# Fitting a nanobody to a charged face of a MoaB/Mog domain

This site on a MoaB/Mog domain-containing protein posed a problem of mixed chemistry: glutamates and lysines lay close to isoleucines and tyrosines. A binder had to cover nonpolar surface without stranding charged groups away from water or a partner.

Target: MKAEIISIGSEILRGQIVDTNANFIAQKLTELSIDLNYISAVGDNQKMLLSLFKKAFNRSDLIITTGGLGPTEDDITYQIIARALNLKLIKYPEAEENLKKFLNKIKIKVSLSNLKQVYLPEGAKIIINQYGTAPAMILEKDNKIICSFPGVPHEMKNLIEENLIPYLKEKFPPSMIKKSKTLKITGLGESSVNELIRNYINKQTNFSFGIYANPEGRLA

Starting nanobody: QLQLVESGGGLVQPGGSLRLSCAASGFTFSYSFMAWVRQPHGKGLEYIAQISPLGRSIYYSDSVKGRFTISRDNAKNTLYLQMNSLKPEDTAMYYCAKSSIFSYRNIEYKGQGTQVTVSS

Folding the sequences together gives this model.
Amino acid sequence: MKAEIISIGSEILRGQIVDTNANFIAQKLTELSIDLNYISAVGDNQKMLLSLFKKAFNRSDLIITTGGLGPTEDDITYQIIARALNLKLIKYPEAEENLKKFLNKIKIKVSLSNLKQVYLPEGAKIIINQYGTAPAMILEKDNKIICSFPGVPHEMKNLIEENLIPYLKEKFPPSMIKKSKTLKITGLGESSVNELIRNYINKQTNFSFGIYANPEGRLA
Amino acid sequence: QLQLVESGGGLVQPGGSLRLSCAASGFTFSYSFMAWVRQPHGKGLEYIAQISPLGRSIYYSDSVKGRFTISRDNAKNTLYLQMNSLKPEDTAMYYCAKSSIFSYRNIEYKGQGTQVTVSS
């Protein structure tokens, strides 16, 4: 399974912030043994994002975007995904309900700009965001998975850990997940270690072993 | 194989407190959104509280907000509901539920329930 991360925001391209979101997501995908082949950053430009997303959709099985879900005209992520996939943007009532409750809790009036945030591509599975106004989504299309998350790190990290990771673990069960332990052995060469454990390896048909010689092992 | 077993219900006077527990088995509890739903006699199910897998996101219905506290202990595979300031209208069968990550109000599985009765 090939994954790709797209970080969306002109502030990233201008160096105004460090893109810690892509780093965090990459760490989580690595823990799941999912192959991450691309991390890209793109600004709020419609043509550039559309071009990049179409390339990502053609070359990857799992596409994760962060950013571009706010209420401003520069927040174009859902619009561009819908356009790229020839999908309508539709209003999701559960997202609207959450947005209104969130703004009421912090005593801010709902604006017309906020209401655009609850329009997402048709067919999306909505993830309610209790830390902000923007819903996240998981969209399954053409045997591919597109996931979009807010750009605010606190919101994104919580939604990744509590929604995306459980989804991926259930969608791709760990029935073939290897548990591995690394034993550091000094004073023996790789072939000698292999000979010492050969009978144990031959008894275990449901497990595999890796023996890695560190050329600098006598320094450790 | 999937089991949710509620306990801690009973009779209590108005203004009293109860703590419900739910023992979970047959699934990976720490990956699941968990919820409490209740059904007053002769009425439909009411979705009253939900907690995310790590406990970082919590939902309460308006009918219980401020009085009830949902919590979980992932090491013990146990869900809790602390119910304070109980009212006669809280009388219901209370169910522990495994919930969908995509909607607060979807129930994938619920237990057999524990009765809570608030009466003088």

All structures and outcomes here came from computation, and none was measured in an experiment. Numbering runs sequentially along each chain and follows no antibody scheme.

Initially, binder residues 52 to 56 gathered around the target's helical E162, while binder residues 101 to 105 lay across neighboring strands and helices. Each round tested a variant of the best design so far, the parent.

## The two binding loops

Round 1 combined P to I at position 53 with F to W at position 102, and predicted binding was weaker. In the parent, P53 rested on target E162, and F102 on target K125, I127, I138 and Y167. The variant could not be placed reliably. Both swaps added bulk, but neither could be blamed individually.

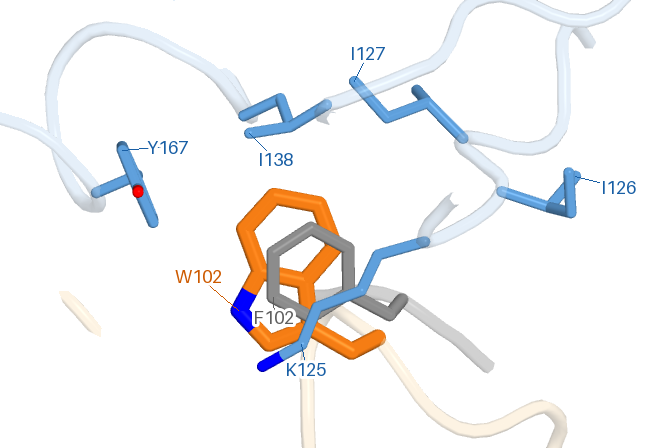
F to W at position 102 near target K125, I127, I138 and Y167, with the old side chain gray, the new one orange and target residues blue. Only one of the repeated predictions is pictured each time, with dashes for its possible hydrogen bonds; the discussion ignores those that don't recur across predictions.

Round 2 paired L to T at position 54 with R to S at position 56 and was disfavored by the calculation. Both original residues had touched target E162 and hydrogen-bonded to it through their backbones, and R56 had formed a salt bridge with target E161. No trustworthy pose showed what replaced those contacts.

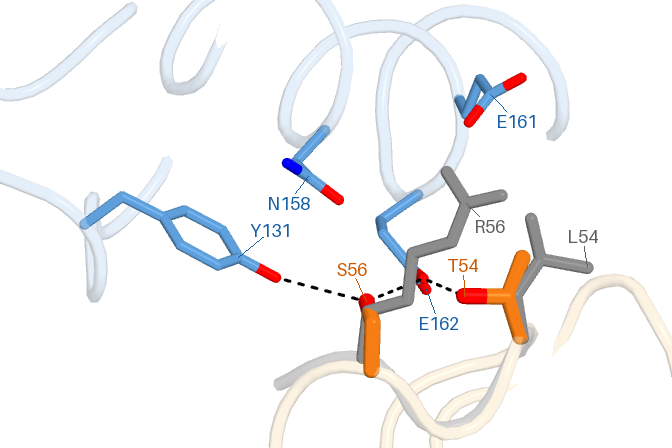
L to T at position 54 and R to S at position 56, near target E161 and E162.

In round 3, R to S at position 56 alone was predicted to be harmless, and the parent was retained. Serine gave up the salt bridge but hydrogen-bonded to target Y131, N158 and E162, which plausibly compensated. This swap alone therefore did not explain round 2.

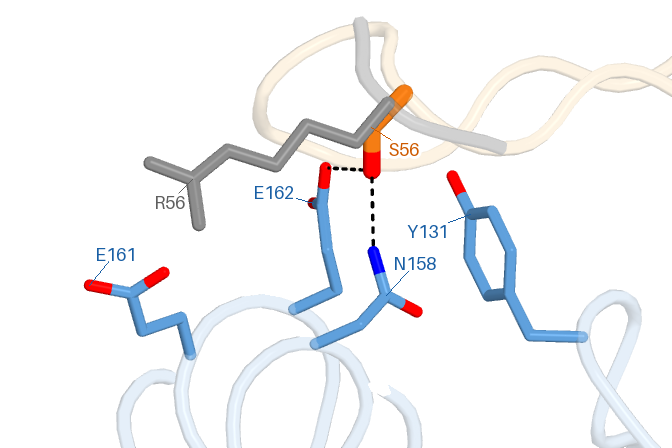
R to S at position 56, with target Y131, N158, E161 and E162.

Round 4, F to V at position 33 with Y to L at position 104, was predicted to weaken binding. The two rings had lain against target N163 and I128, respectively. Smaller aliphatic side chains may have covered less surface, but the variant's placement was too uncertain to tell.

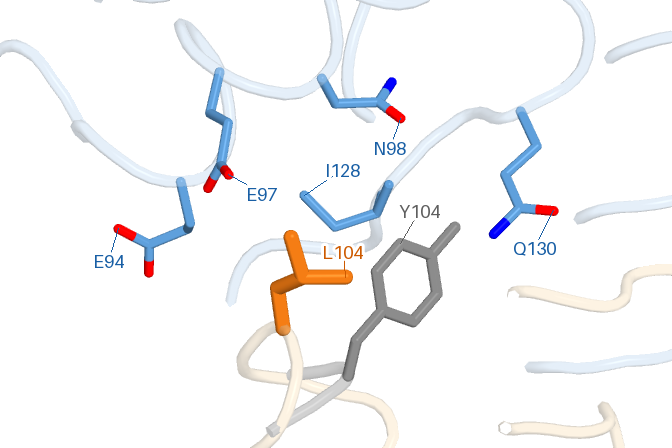
Y to L at position 104, near target E94, E97 and I128.

## The helical face and neighboring strands

With P to V at position 53 in round 5, predicted affinity increased, and this variant became the parent. Proline had simply leaned on target E162, whereas valine made a backbone hydrogen bond to it and touched target P166. Proline lacks an amide hydrogen, so supplying one beside a carboxylate was a likely benefit. The gain came despite binder Y31 losing its hydrogen bond to target K169, and binder F33 leaving target N163.

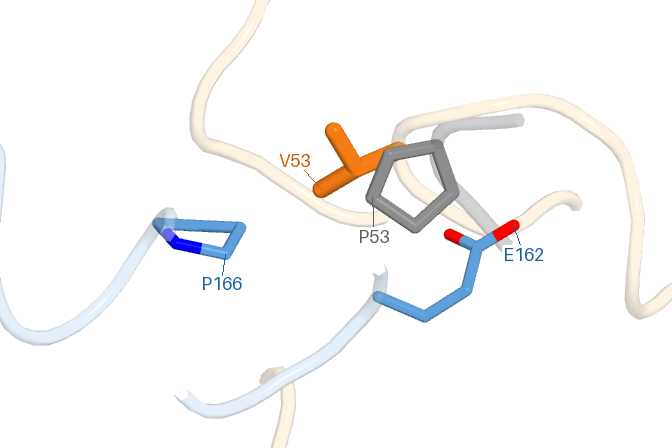
P to V at position 53, beside target E162 and P166.

Round 6, S to K at position 103, left predicted binding about the same and was not carried forward. Serine had touched target E94, I126 and I128, with a main-chain hydrogen bond to I126. Lysine found no lasting partner, while binder R56 gained a hydrogen bond to target N158. Serine's contacts were apparently dispensable or compensated.

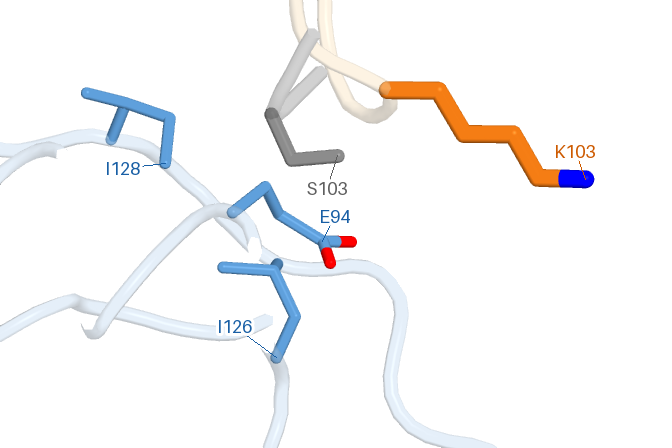
S to K at position 103, with target E94, I126 and I128.

In round 7, L to T at position 54 was neutral in the calculation, so leucine stayed. Threonine lost contact with target E161 but kept the backbone bond to E162 and added one from its hydroxyl, perhaps offsetting binder R56's lost contacts there. Each swap from round 2 was thus tolerated singly, although this one was tested with V53 present.

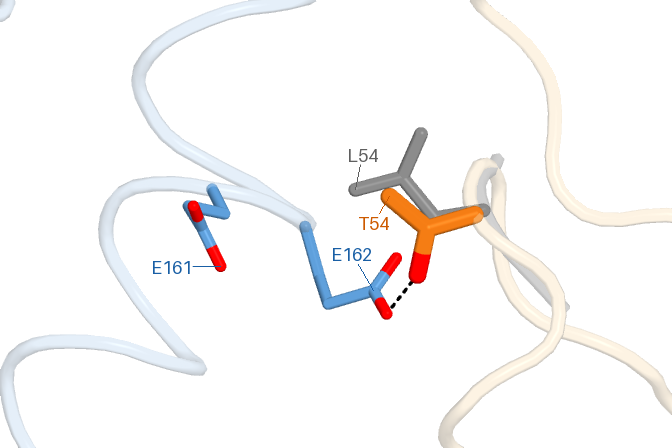
L to T at position 54, beside target E161 and E162.

Round 8 joined G to A at position 55 with F to L at position 102, and predicted affinity decreased. Alanine, like glycine, only grazed target E162. Leucine still reached target K125, I138 and Y167 but no longer I126 or I127, and binder I101 lost its backbone bond to target N163. Poorer coverage of the strand was a reasonable explanation, though alanine could have contributed.

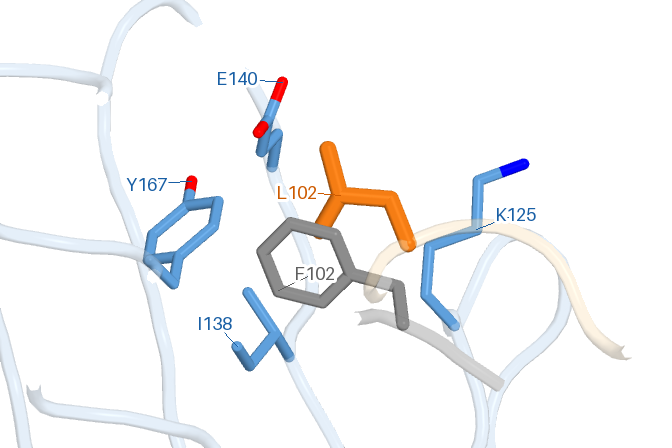
F to L at position 102, with the old binder laid onto the new pose near target K125, I138, E140 and Y167.

Round 9, S to N at position 52, was predicted to be harmful. Asparagine preserved serine's hydrogen bond to target E162, but binder V53 and L54 lost their backbone bonds to that glutamate, and binder R56 its salt bridge to target E161. The longer side chain probably disturbed the fit of the surrounding loop.

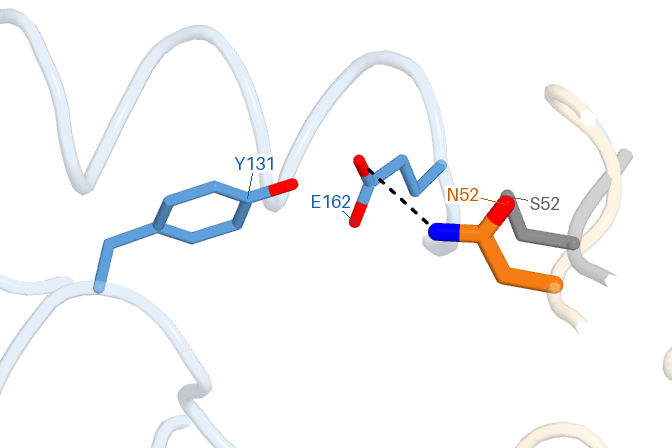
S to N at position 52, with target Y131 and E162.

In round 10, V to T at position 53 with F to N at position 102 gave weaker predicted binding. Threonine stayed against target P166 and hydrogen-bonded to the backbone of E162. Asparagine kept only target K125 among the ring's former partners. Lost nonpolar contact seemed the likelier cause, but this round did not separate the swaps.

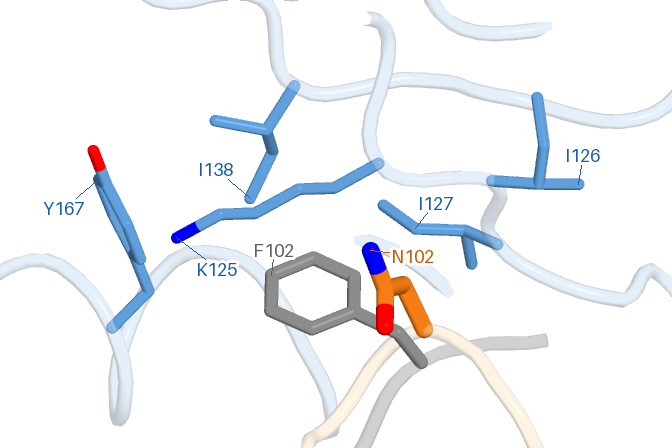
F to N at position 102, among target K125, I126, I127, I138 and Y167.

## The polar rim and the hydrophobic patch

Round 11 brought R to H at position 56 and S to N at position 57. The pair was favored by the calculation and joined V53 in the new parent. Histidine gave up the salt bridge to target E161, kept the backbone bond to E162, and added a side-chain bond to E162 and a backbone bond to Y131. Where serine had hydrogen-bonded to target Q130, asparagine lay against it and bonded to target N158. This wider polar network may have explained the gain, with the credit belonging to the pair.

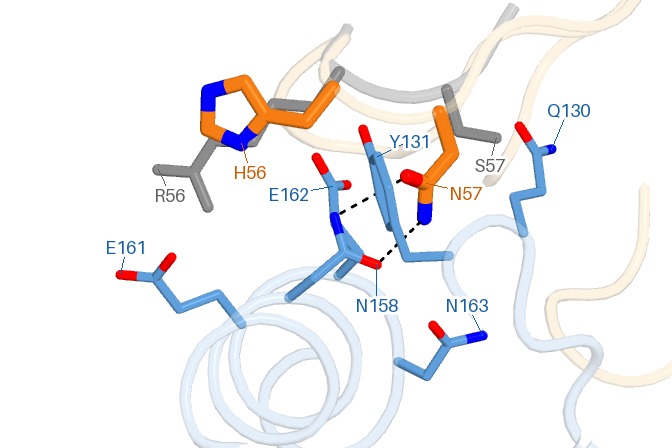
R to H at position 56 and S to N at position 57, near target Q130, Y131, N158, E161 and E162.

Round 12 tested F to N at position 102 alone, and predicted affinity decreased sharply. Phenylalanine had nestled among target K125, I127, I138 and Y167, whereas asparagine merely brushed target I126, I127, I128 and N163. Binder I101 also lost its backbone bond to target N163. A small amide was presumably a poor match for this largely nonpolar patch, consistent with round 10.

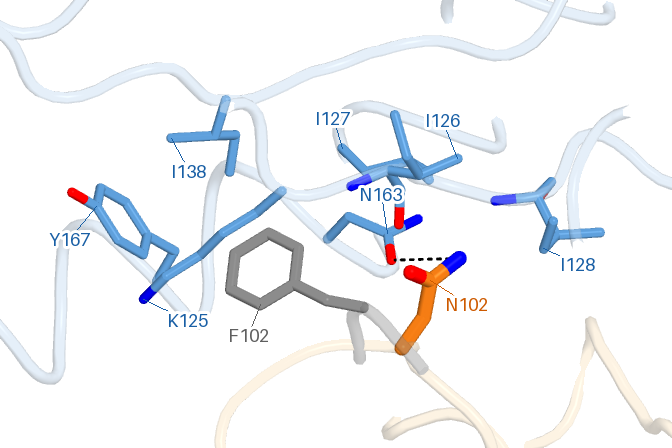
F to N at position 102, with target K125, I127, I138, N163 and Y167.

## The loop around target E162

In round 13, L to F at position 54 was predicted to weaken binding. Like leucine, the ring touched target E161 and E162, and the backbone bond survived. Binder V53 no longer rested against target E162, but otherwise the contacts offered little explanation.

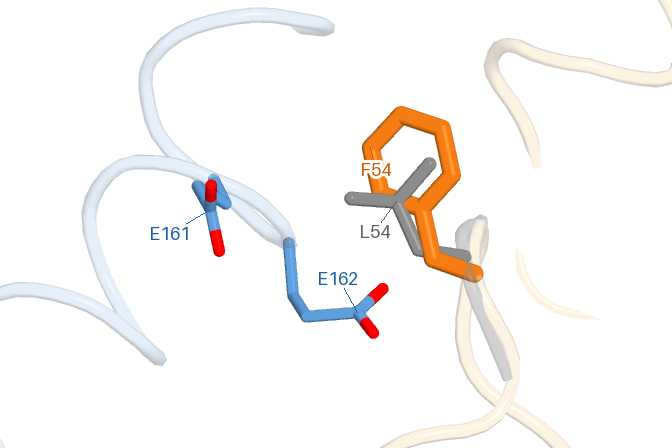
L to F at position 54, beside target E161 and E162.

Round 14, L to P at position 54, was strongly disfavored by the calculation, and no dependable pose emerged. Leucine, threonine and phenylalanine had all made a backbone hydrogen bond to target E162. Proline could not donate that bond and may also have distorted the loop, mirroring the argument at position 53.

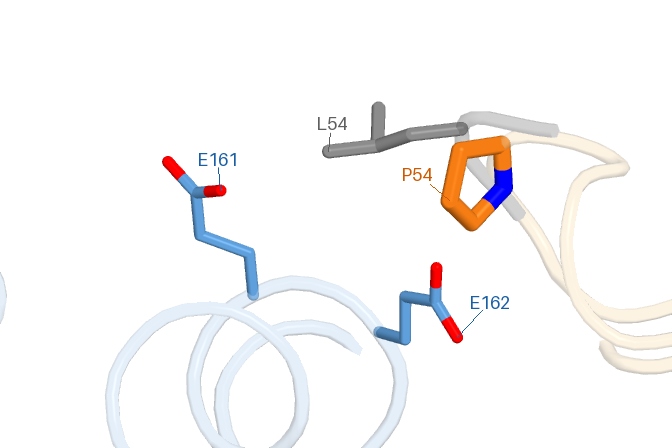
L to P at position 54, near target E161 and E162.

After V to Y at position 53 in round 15, predicted binding was much weaker. Tyrosine retained valine's contacts with target E162 and P166 and even hydrogen-bonded to the backbone of E161, while binder Y31 lost touch with target E170. The bulky ring may have shifted the binder, but the contacts did not account for so large a drop.

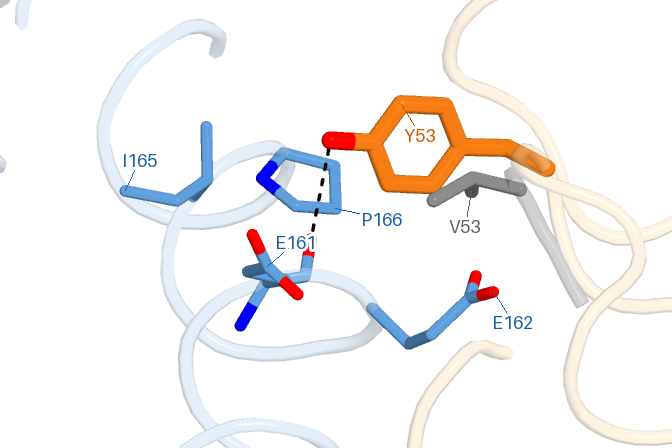
V to Y at position 53, with target E161, E162, I165 and P166.

Round 16, S to D at position 52, was predicted to be very harmful. Serine's hydroxyl had hydrogen-bonded to target E162, and the variant had no reliable placement. Aspartate replaced a donor with a negative charge, which probably repelled the glutamate.

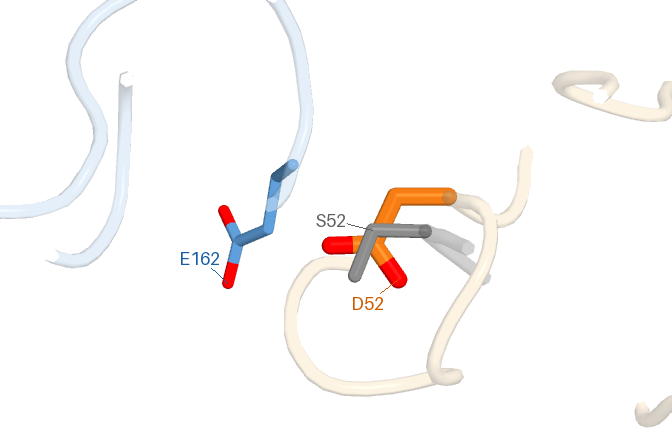
S to D at position 52, beside target E162.

## The whole interface

The best design was the parent from round 11, carrying P to V at position 53, R to H at position 56 and S to N at position 57. Its predicted binding was far stronger than the starting nanobody's, although confidence in the modelled interface was moderate.

Final nanobody: QLQLVESGGGLVQPGGSLRLSCAASGFTFSYSFMAWVRQPHGKGLEYIAQISVLGHNIYYSDSVKGRFTISRDNAKNTLYLQMNSLKPEDTAMYYCAKSSIFSYRNIEYKGQGTQVTVSS

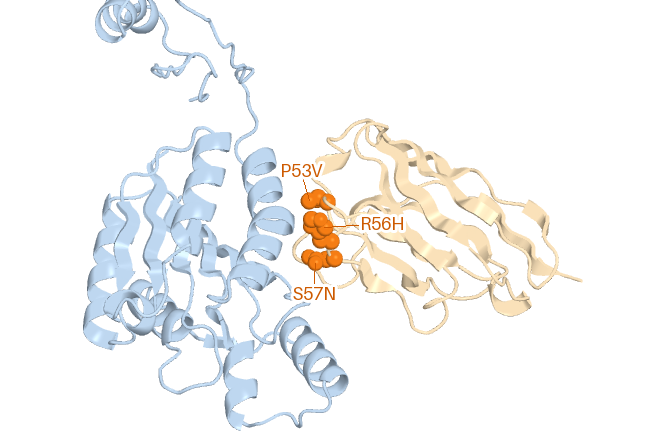
The final complex, with the target pale blue, the binder pale orange and side chains that differ from the start as orange spheres.

The predictions favored a binder loop that surrounded target E162 with hydrogen-bond donors. That meant a small serine at 52, a compact valine at 53, and leucine or threonine at 54, with free backbone amides at the latter two. Binder H56 and N57 together extended the network to target Y131 and N158, and a salt bridge to target E161 appeared unnecessary.

On the nonpolar patch formed by target I127, I138 and Y167, the predictions favored binder F102, flanked by I101. They argued against asparagine at binder position 102, asparagine and especially aspartate at 52, proline at 53 or 54, tyrosine at 53 and phenylalanine at 54. Leucine and tryptophan at 102 appeared only in disfavored pairs, so the case against them was less certain.